The target, a DUF2059 domain-containing protein from a Cyclobacteriaceae bacterium: MKLKYILSGVILLTTISFCQAQDSYTTALKKYFEASGSAEAFKTAVTSMMTNFKNMNAQVPEEFWKEMENEMLKTSIDDLVTLMVPVYKAHLSEADLKEIIKFYESSVGKKLAQKAPVITQESMQAGQQWGQVVAGKVMKKMQEKGY

The starting design, a 94-residue minibinder: SLDELYRQMLKGLPPVLRPNFIAAVARMSGVDNVEAEYLEDPDDGYINSAVVAVKDDDGRVLGSRTLRLDASNEEVFAVKDFVREVGEEYRRRQ

Co-folded model of the target and the binder:
């Protein structure tokens, strides 16, 4: 076999092996996203973004926003997972993901996955209210010092 | 205009959704053979770019552009126009 064919064969085999190793982590991350409800959270985020654009553009017909939302949501869960692999891989191993998946497969884990979007939203609202309280206390303290 | 609306939307769009936005805009204009594929940076493993491609009915690439996710809004808009023009040219020749 000519040297160029040997090198091409080595590159192809190396590429396949590398893709399969990333596919193992990607497969685990996909299962985590499904078990945790993250796929539904993505759809909700796109819907919320379209609502925000619509609210800033009252003159644009509703049909436009529905069509744009539909076309934006044609991104598959696999594409979303691919986007998140480097973010998760920097902090969590594949073994860590498998342990988290086992948690989400438990009865309380399934309940948490179902409730996570609402808990997150209400937590953000509470954090905004707390931030306003903290800012007010700082302003009061500054006024007491004569600033 | 529709381009003014798209420019406004782009200002509020998370960069990670830019390839989806380009494909969505193309499909809404009747160019339905458009695909986006995210690219892993071989140096750090992060997703820093995407290829947006227009394909013919046999799946052959008619034209494509690579877009960095942190590209300028004008570069994103230029890729949107390129994709539309390639797709419209293909349909005109069919």
């Amino acid at each position: 076999m000519k040297l160029k064919y040997i090198l091409s064969g080595v590159i192809l085999l190396t590429t396949i092996s590398f893709c399969q190793a990333q596919d193992s982590y990607t497969t685990a991350l996909k299962k985590y996203f499904e078990a945790s409800g993250s796929a539904e959270a993505f759809k909700t985020a796109v819907t919320s973004m379209m609502t925000n654009f619509k609210n800033m553009n009252a003159q644009v017909p509703e049909e436009f926003w529905k069509e744009m939302e539909n076309e934006m949501l044609k991104t598959s869960i696999d594409d979303l997972v691919t986007l998140m692999v480097p973010v998760y891989k920097a902090h969590l191993s594949e073994a860590d993901l498998k342990e988290i998946i086992k948690f989400y497969e438990s009865s309380v884990g399934k309940k948490l996955a179902q409730k996570a979007p609402v808990i997150t939203q209400e937590s953000m609202q509470a954090g905004q209210q707390w931030g306003q309280v903290v800012a007010g206390k700082v302003m009061k303290k500054m006024q007491e010092k004569g600033y | 205009s529709l381009d003014e609306l798209y420019r406004q939307m782009l200002k509020g769009l998370p960069p990670v959704l830019r390839p989806n936005f380009i494909a969505a805009v193309a499909r809404m204009s009747g160019v339905d053979n458009v695909e986006a594929e995210y690219l892993e940076d071989p140096d750090d493993g992060y997703i820093n770019s995407a290829v947006v491609a227009v394909k013919d009915d046999d799946g052959r690439v008619l034209g494509s552009r690579t877009l960095r996710l942190d590209a300028s809004n004008e570069e994103v808009f230029a890729v949107k126009d390129f994709v539309r023009e390639v797709g419209e040219e293909y349909r005109r020749r069919q």

The site is mostly helical. On the target, Phe42, Val46, Met49, Phe53, Phe64, Trp65, Met68 and Met72 form a hydrophobic surface. Beside it lie the polar Glu67, Glu71, Thr75, Ser76 and Asp79, then a nonpolar patch of Leu83, Pro86 and Val87. The binder covers the first two regions mainly with its first two helices, and the patch with a strand and a loop.

All structures and binding effects here are computed, not measured. Each candidate makes changes to the incumbent, the best design so far. Changed residues are always the binder's.

## Candidate 1: Tyr6Ile/Arg27Phe

Tyr6, in helix 1, rests on target Phe64 and Met68; Arg27, in helix 2, lies against target Glu71. Against the target, this pair makes for a worse predicted binder. Ile6 has no steady contact, probably lacking tyrosine's reach. Phe27 still meets Glu71 but cannot complement its charge. New hydrogen bonds from binder Asn20 to target Ser76 and Asp79 apparently do not compensate.

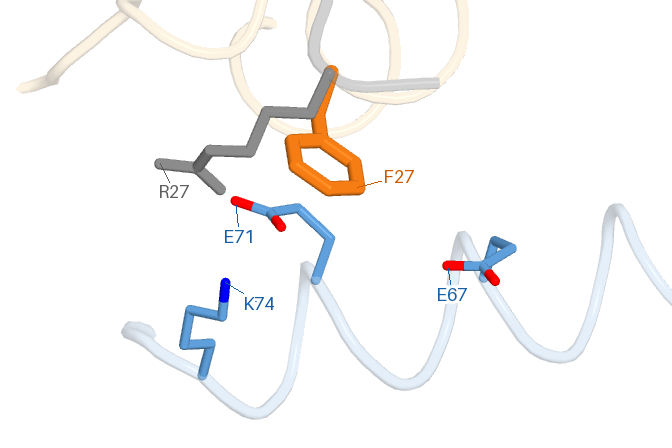
Arg27Phe beside target Glu67, Glu71 and Lys74, with the old side chain gray, the new one orange and target residues blue. Each close-up shows one of several predicted models, with close polar atoms joined by dashes; the discussion ignores those that don't recur across predictions.

## Candidate 2: Lys80Ala/Asp81Asn

Both residues sit in helix 3, without steady target contacts. In this variant, predicted recognition of the target is far poorer, and no reliable binding arrangement emerges. The contacts do not explain this, although an effect on the binder's own fold is possible.

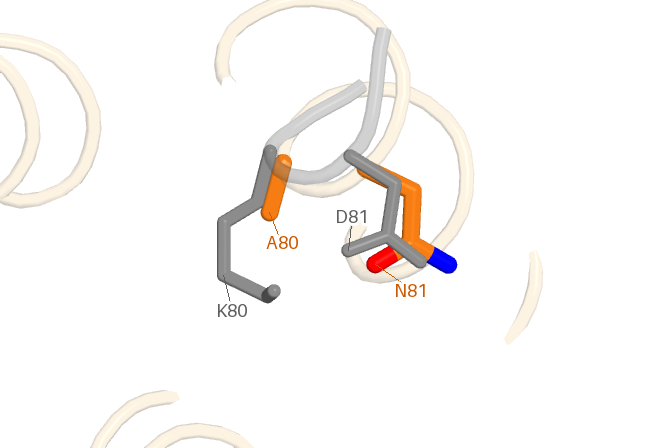
Lys80Ala/Asp81Asn laid onto the incumbent's pose, with no target residue close enough to draw.

## Candidate 3: Gln8Asn/Ala24Pro/Tyr46His

Gln8, in helix 1, grazes target Met56 and Asn57. Ala24, in helix 2, fits against target Glu71 and Met72, and loop residue Tyr46 covers target Pro86 and Val87. As a variant of the incumbent, this is predicted to be a much weaker binder, with no dependable placement. Proline is a natural suspect, since it breaks a helix's backbone hydrogen bonding, but the other changes may contribute.

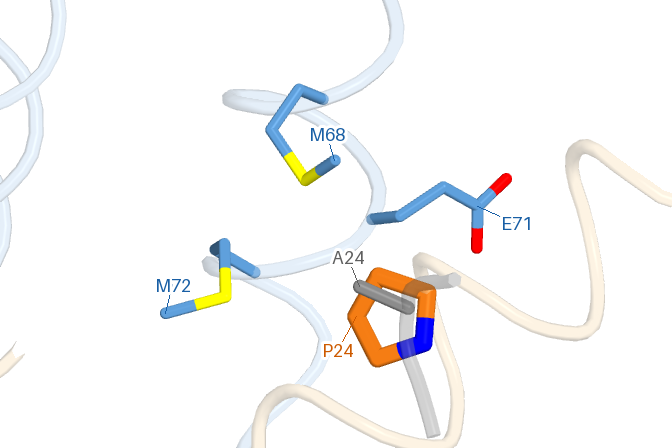
Ala24Pro laid onto the incumbent's pose, near target Met68, Glu71 and Met72.

## Candidate 4: Met9Leu/Met28Lys

Met9, in helix 1, contacts target Phe53, Trp65 and Met68; Met28, in helix 2, contacts target Phe64, Glu67 and Met68. These changes make for a worse modelled binder. Leu9 touches Phe53, Phe64 and Trp65, while Lys28 keeps Phe64 and forms a salt bridge with Glu67. Neither reaches Met68, which binder Tyr6 also loses. An exposed salt bridge is probably poor payment for that hydrophobic packing.

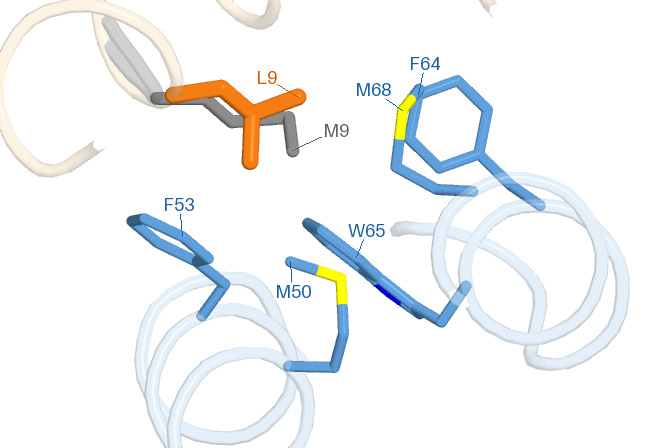
Met9Leu among target Met50, Phe53, Phe64, Trp65 and Met68.

## Candidate 5: Gly12Ala/Glu40Leu/Tyr46Glu

Gly12, in helix 1, brushes target Phe53. Glu40, in strand 1, has no steady partner, and Tyr46 covers target Pro86 and Val87. Computed recognition of the target is poorer. Ala12 packs against Phe53, but neither Leu40 nor Glu46 holds a contact. Replacing a ring with a carboxylate over a nonpolar patch is the likeliest cost.

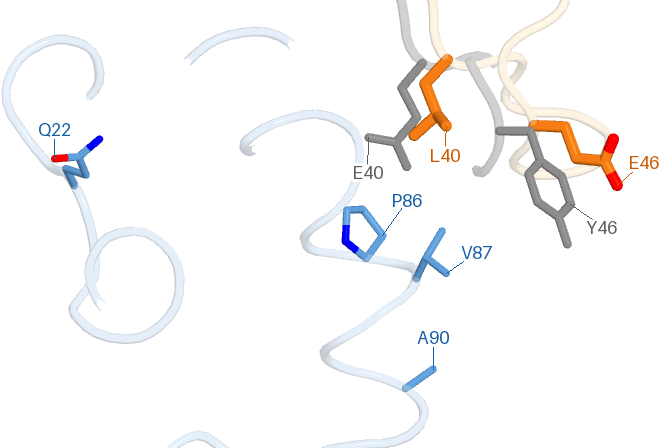
Tyr46Glu and Glu40Leu, with target Gln22, Pro86, Val87 and Ala90.

## Candidate 6: Tyr6Leu/Asn20Ser/Tyr38Asn

Tyr6 rests on target Phe64 and Met68. Asn20, in helix 2, touches target Met72 and hydrogen-bonds to Thr75, while Tyr38, in strand 1, meets target Leu83. This variant is expected to bind much more weakly, and its position on the target is uncertain. Every replacement is smaller, so packing may thin across the whole interface.

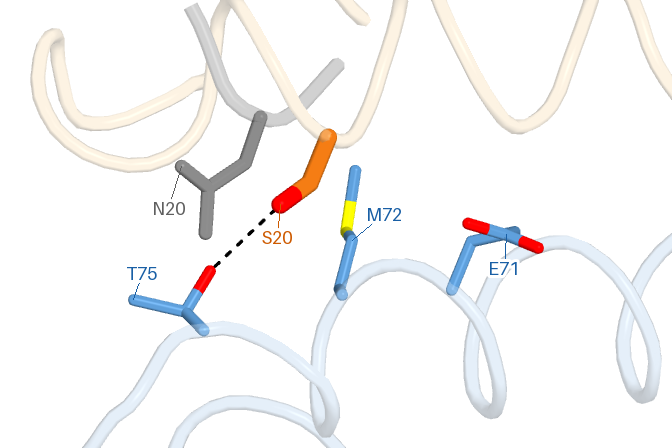
Asn20Ser near target Glu71, Met72 and Thr75.

## Candidate 7: Leu13Tyr/Leu17Met/Phe21Asn

Leu13, in the loop after helix 1, touches target Met49. In helix 2, Leu17 contacts target Met49 and Met72, and Phe21 skims Met72. The combination makes for a far worse predicted binder, without a trustworthy pose. Tyrosine may crowd this hydrophobic cluster, and asparagine brings a polar amide into it.

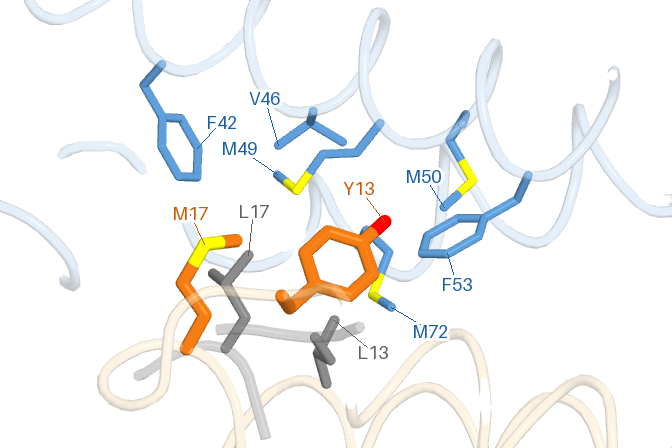
Leu13Tyr and Leu17Met among target Phe42, Val46, Met49, Met50, Phe53 and Met72.

## Candidate 8: Leu13Met/Ala36Ile/Asn73Pro

Leu13 touches target Met49; Ala36, in strand 1, and Asn73, in helix 3, have no steady contacts. Predicted recognition is better, and this candidate becomes the incumbent.

Met13 reaches both Met49 and Met72 of the target. Binder Phe21 now packs against target Met68 and Met72, and Asn20 hydrogen-bonds to the Met72 backbone, although Leu17 loses Met72. Flexible methionine plausibly fits this surface more closely. Ile36 and Pro73 stay off the interface but could act through the fold.

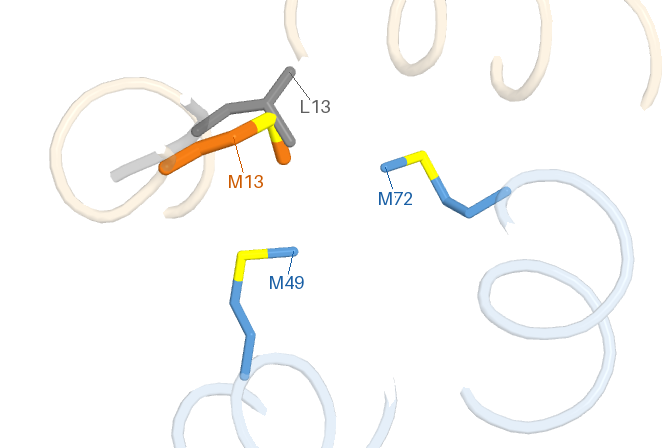
Leu13Met with target Met49 and Met72.

## Candidate 9: Leu17Tyr/Phe21Leu

Leu17 now contacts target Phe42 and Met49, and Phe21 spans target Met68 and Met72. As a variant of the incumbent, this is a weaker binder in the model. The pose shifts: Tyr17 meets Val46, Met49 and Met72, while Leu21 keeps only Met68. Binder Asn20 loses its backbone hydrogen bond, and Ala24 its Met72 contact. Moving the ring along helix 2 seems to unseat it.

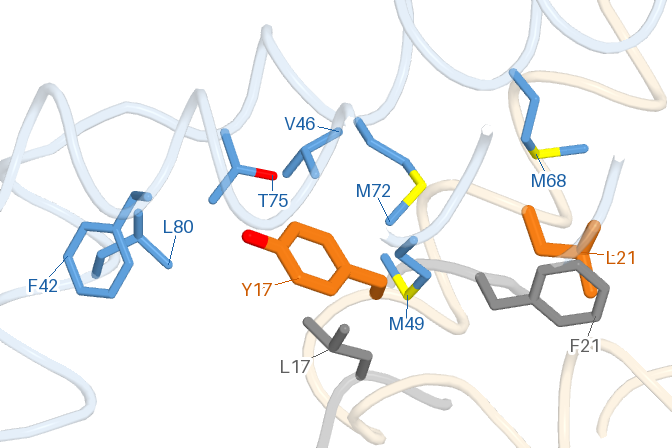
Leu17Tyr/Phe21Leu with target residues including Phe42, Val46, Met49, Met68 and Met72.

## Candidate 10: Leu17Lys/Ala24Ser/Gly45Tyr

Leu17 contacts target Phe42 and Met49, Ala24 meets target Glu71 and Met72, and loop residue Gly45 grazes target Pro86. These changes make for a far worse computed binder, with no convincing complex. Burying lysine's charge among hydrophobic residues is probably costly, and losing glycine may also strain the loop.

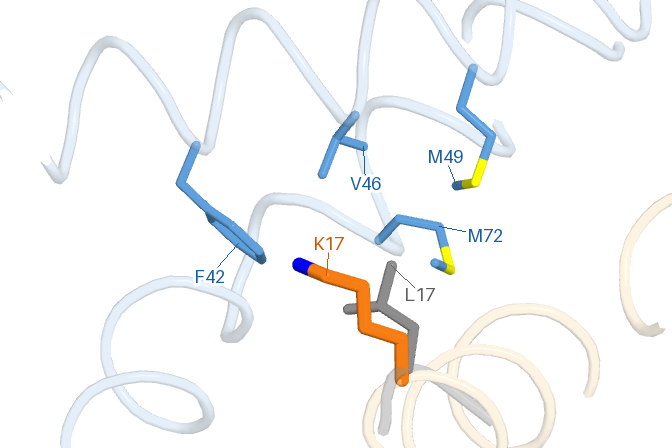
Leu17Lys laid onto the incumbent's pose, among target Phe42, Val46, Met49 and Met72.

## Candidate 11: Val16Ala/Asn20Thr

Val16, in helix 2, only brushes target Leu83. Asn20 touches target Met72 and hydrogen-bonds to its backbone and to Thr75. Modelled recognition is better, and both changes are carried forward.

Ala16 remains marginal. Thr20 packs against target Met72 and Ser76 and hydrogen-bonds to Asp79. With both a methyl and a hydroxyl, threonine seems suited to this boundary between nonpolar and polar surface, though it is not tested alone.

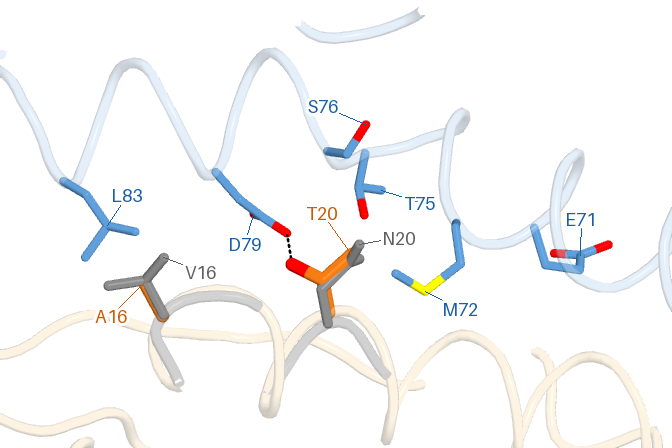
Asn20Thr and Val16Ala with target residues including Met72, Ser76, Asp79 and Leu83.

## Candidate 12: Leu5His/Met9Trp/Arg27Asn

Leu5, in helix 1, nestles among target Asn57, Val60, Phe64 and Trp65. Met9 contacts target Met50, Phe53, Trp65 and Met68, and Arg27 meets target Glu71. This variant is predicted to be a much weaker binder and finds no credible pose. Polar histidine and bulky tryptophan may both fit badly where helix 1 meets the target's aromatic rings.

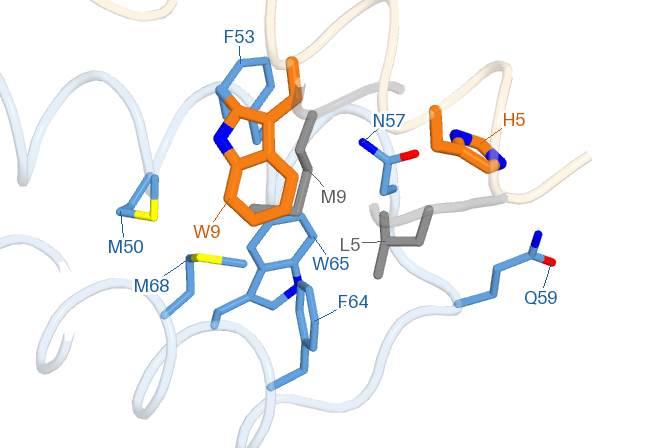
Met9Trp and Leu5His with target residues including Phe53, Asn57, Phe64 and Trp65.

## Candidate 13: Leu17Ile/Ile36Phe/Tyr46Phe

Leu17 touches target Met49, Ile36 skims target Asp79, and Tyr46 covers target Pro86 and Val87. Against the target, the set makes for a worse predicted binder. Ile17 keeps Met49, but Phe46 loses Val87. Phe36 packs against Asp79, while binder Thr20 loses its hydrogen bond to that residue and Met13 loses Met49. The new ring may intrude on the polar contact.

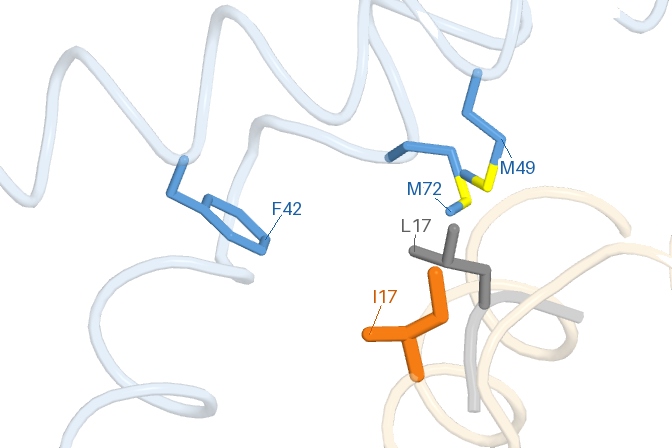
Leu17Ile with target Phe42, Met49 and Met72.

## Candidate 14: Pro19Phe/Phe77Glu

Neither Pro19, in helix 2, nor Phe77, in helix 3, holds a target contact. Predicted recognition is essentially intact, and the incumbent stays. The new side chains also remain clear of the target, which probably explains the tolerance. Elsewhere, binder Arg27 gains a salt bridge with target Glu71 and Met9 loses target Met68, with little net effect.

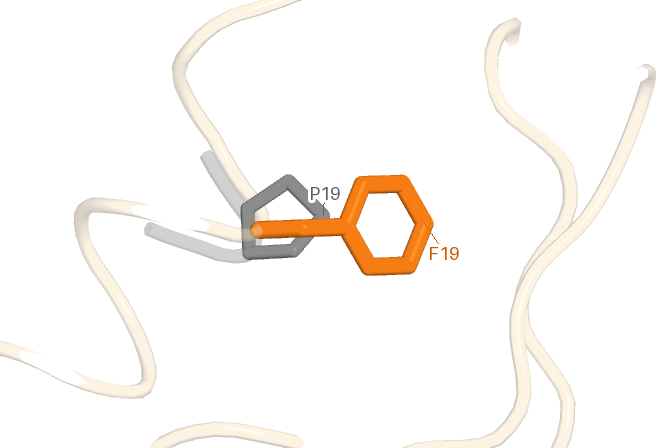
Pro19Phe, with no target residue close enough to draw.

## Candidate 15: Ala16Leu/Pro19Phe/Lys80Met

Ala16 grazes target Leu83; Pro19 and Lys80 have no steady partners. This variant is predicted to be a stronger binder and becomes the incumbent.

Leu16 reaches target Phe42. Binder Leu17 gains target Val46 and Met72, and Met13 gains Phe53, although Met9 loses Met68. Phe19 and Met80 make no steady contact. Since Pro19Phe also appears in the neutral candidate 14, extra hydrophobic packing from Leu16 is the most direct explanation, though not an isolated one.

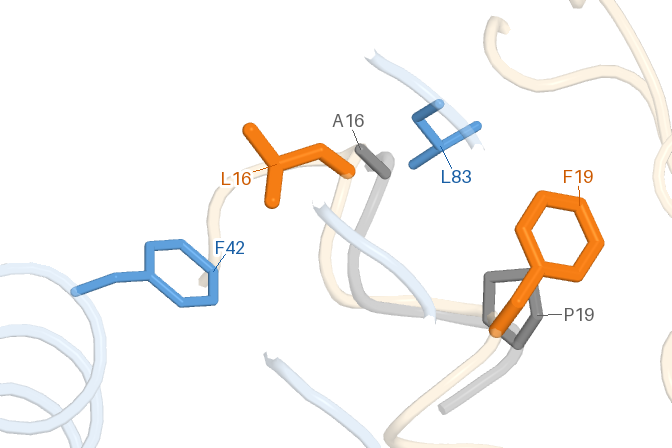
Ala16Leu and Pro19Phe, with target Phe42 and Leu83.

## Candidate 16: Leu17Phe/Arg27Asn/Tyr46Asn

Leu17 contacts target Phe42, Val46, Met49 and Met72. Arg27 forms a salt bridge and a backbone hydrogen bond with target Glu71, close to the like-charged Lys74. Tyr46 covers target Pro86 and Val87. These changes make for a far worse predicted binder. Phe17 keeps the same partners, but Asn27 hydrogen-bonds to Glu71 without the charge pairing, and Asn46 has no steady contact. Those losses probably account for much of the decline.

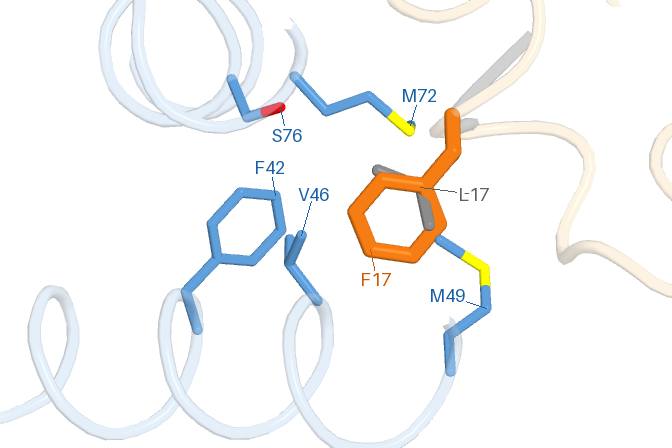
Leu17Phe, with the incumbent laid onto the new pose, near target Phe42, Val46, Met49, Met72 and Ser76.

## What the predictions favor

The best design is candidate 15: SLDELYRQMLKGMPPLLRFTFIAAVARMSGVDNVEIEYLEDPDDGYINSAVVAVKDDDGRVLGSRTLRLDASPEEVFAVMDFVREVGEEYRRRQ

It carries Leu13Met/Val16Leu/Pro19Phe/Asn20Thr/Ala36Ile/Asn73Pro/Lys80Met. It is predicted to bind far better than the start, and its interface is modelled with confidence.

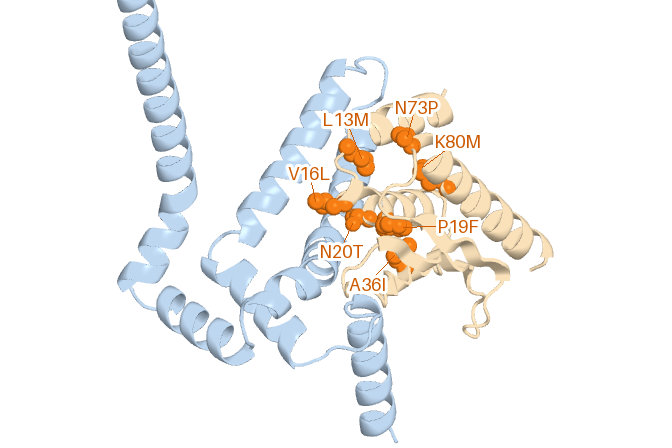
The final complex, with the target pale blue, the binder pale orange and the changed side chains as orange spheres.

Because changes come in groups, each preference is an inference. The predictions favor continuous hydrophobic cover. Binder Leu2, Leu5, Tyr6, Met9 and Met28 surround target Phe53, Phe64 and Trp65. Binder Met13, Leu16, Leu17 and Phe21 cover target Phe42, Val46, Met49, Met68 and Met72, with a small alanine alongside at position 24. Every candidate that replaces Leu17 fares worse.

Along the polar edge, the predictions favor a small hydroxyl-bearing residue at binder position 20 for target Asp79, and a long positive side chain at 27 for target Glu71. Binder Tyr38, Tyr46 and Ile47 hold the patch around target Leu83 and Pro86, where no candidate lacking Tyr46 keeps pace.

They disfavor charged or polar groups in the hydrophobic center, larger rings at binder positions 9, 13 and 17, proline in the middle of helix 2, and shortening the side chains that hold the edges.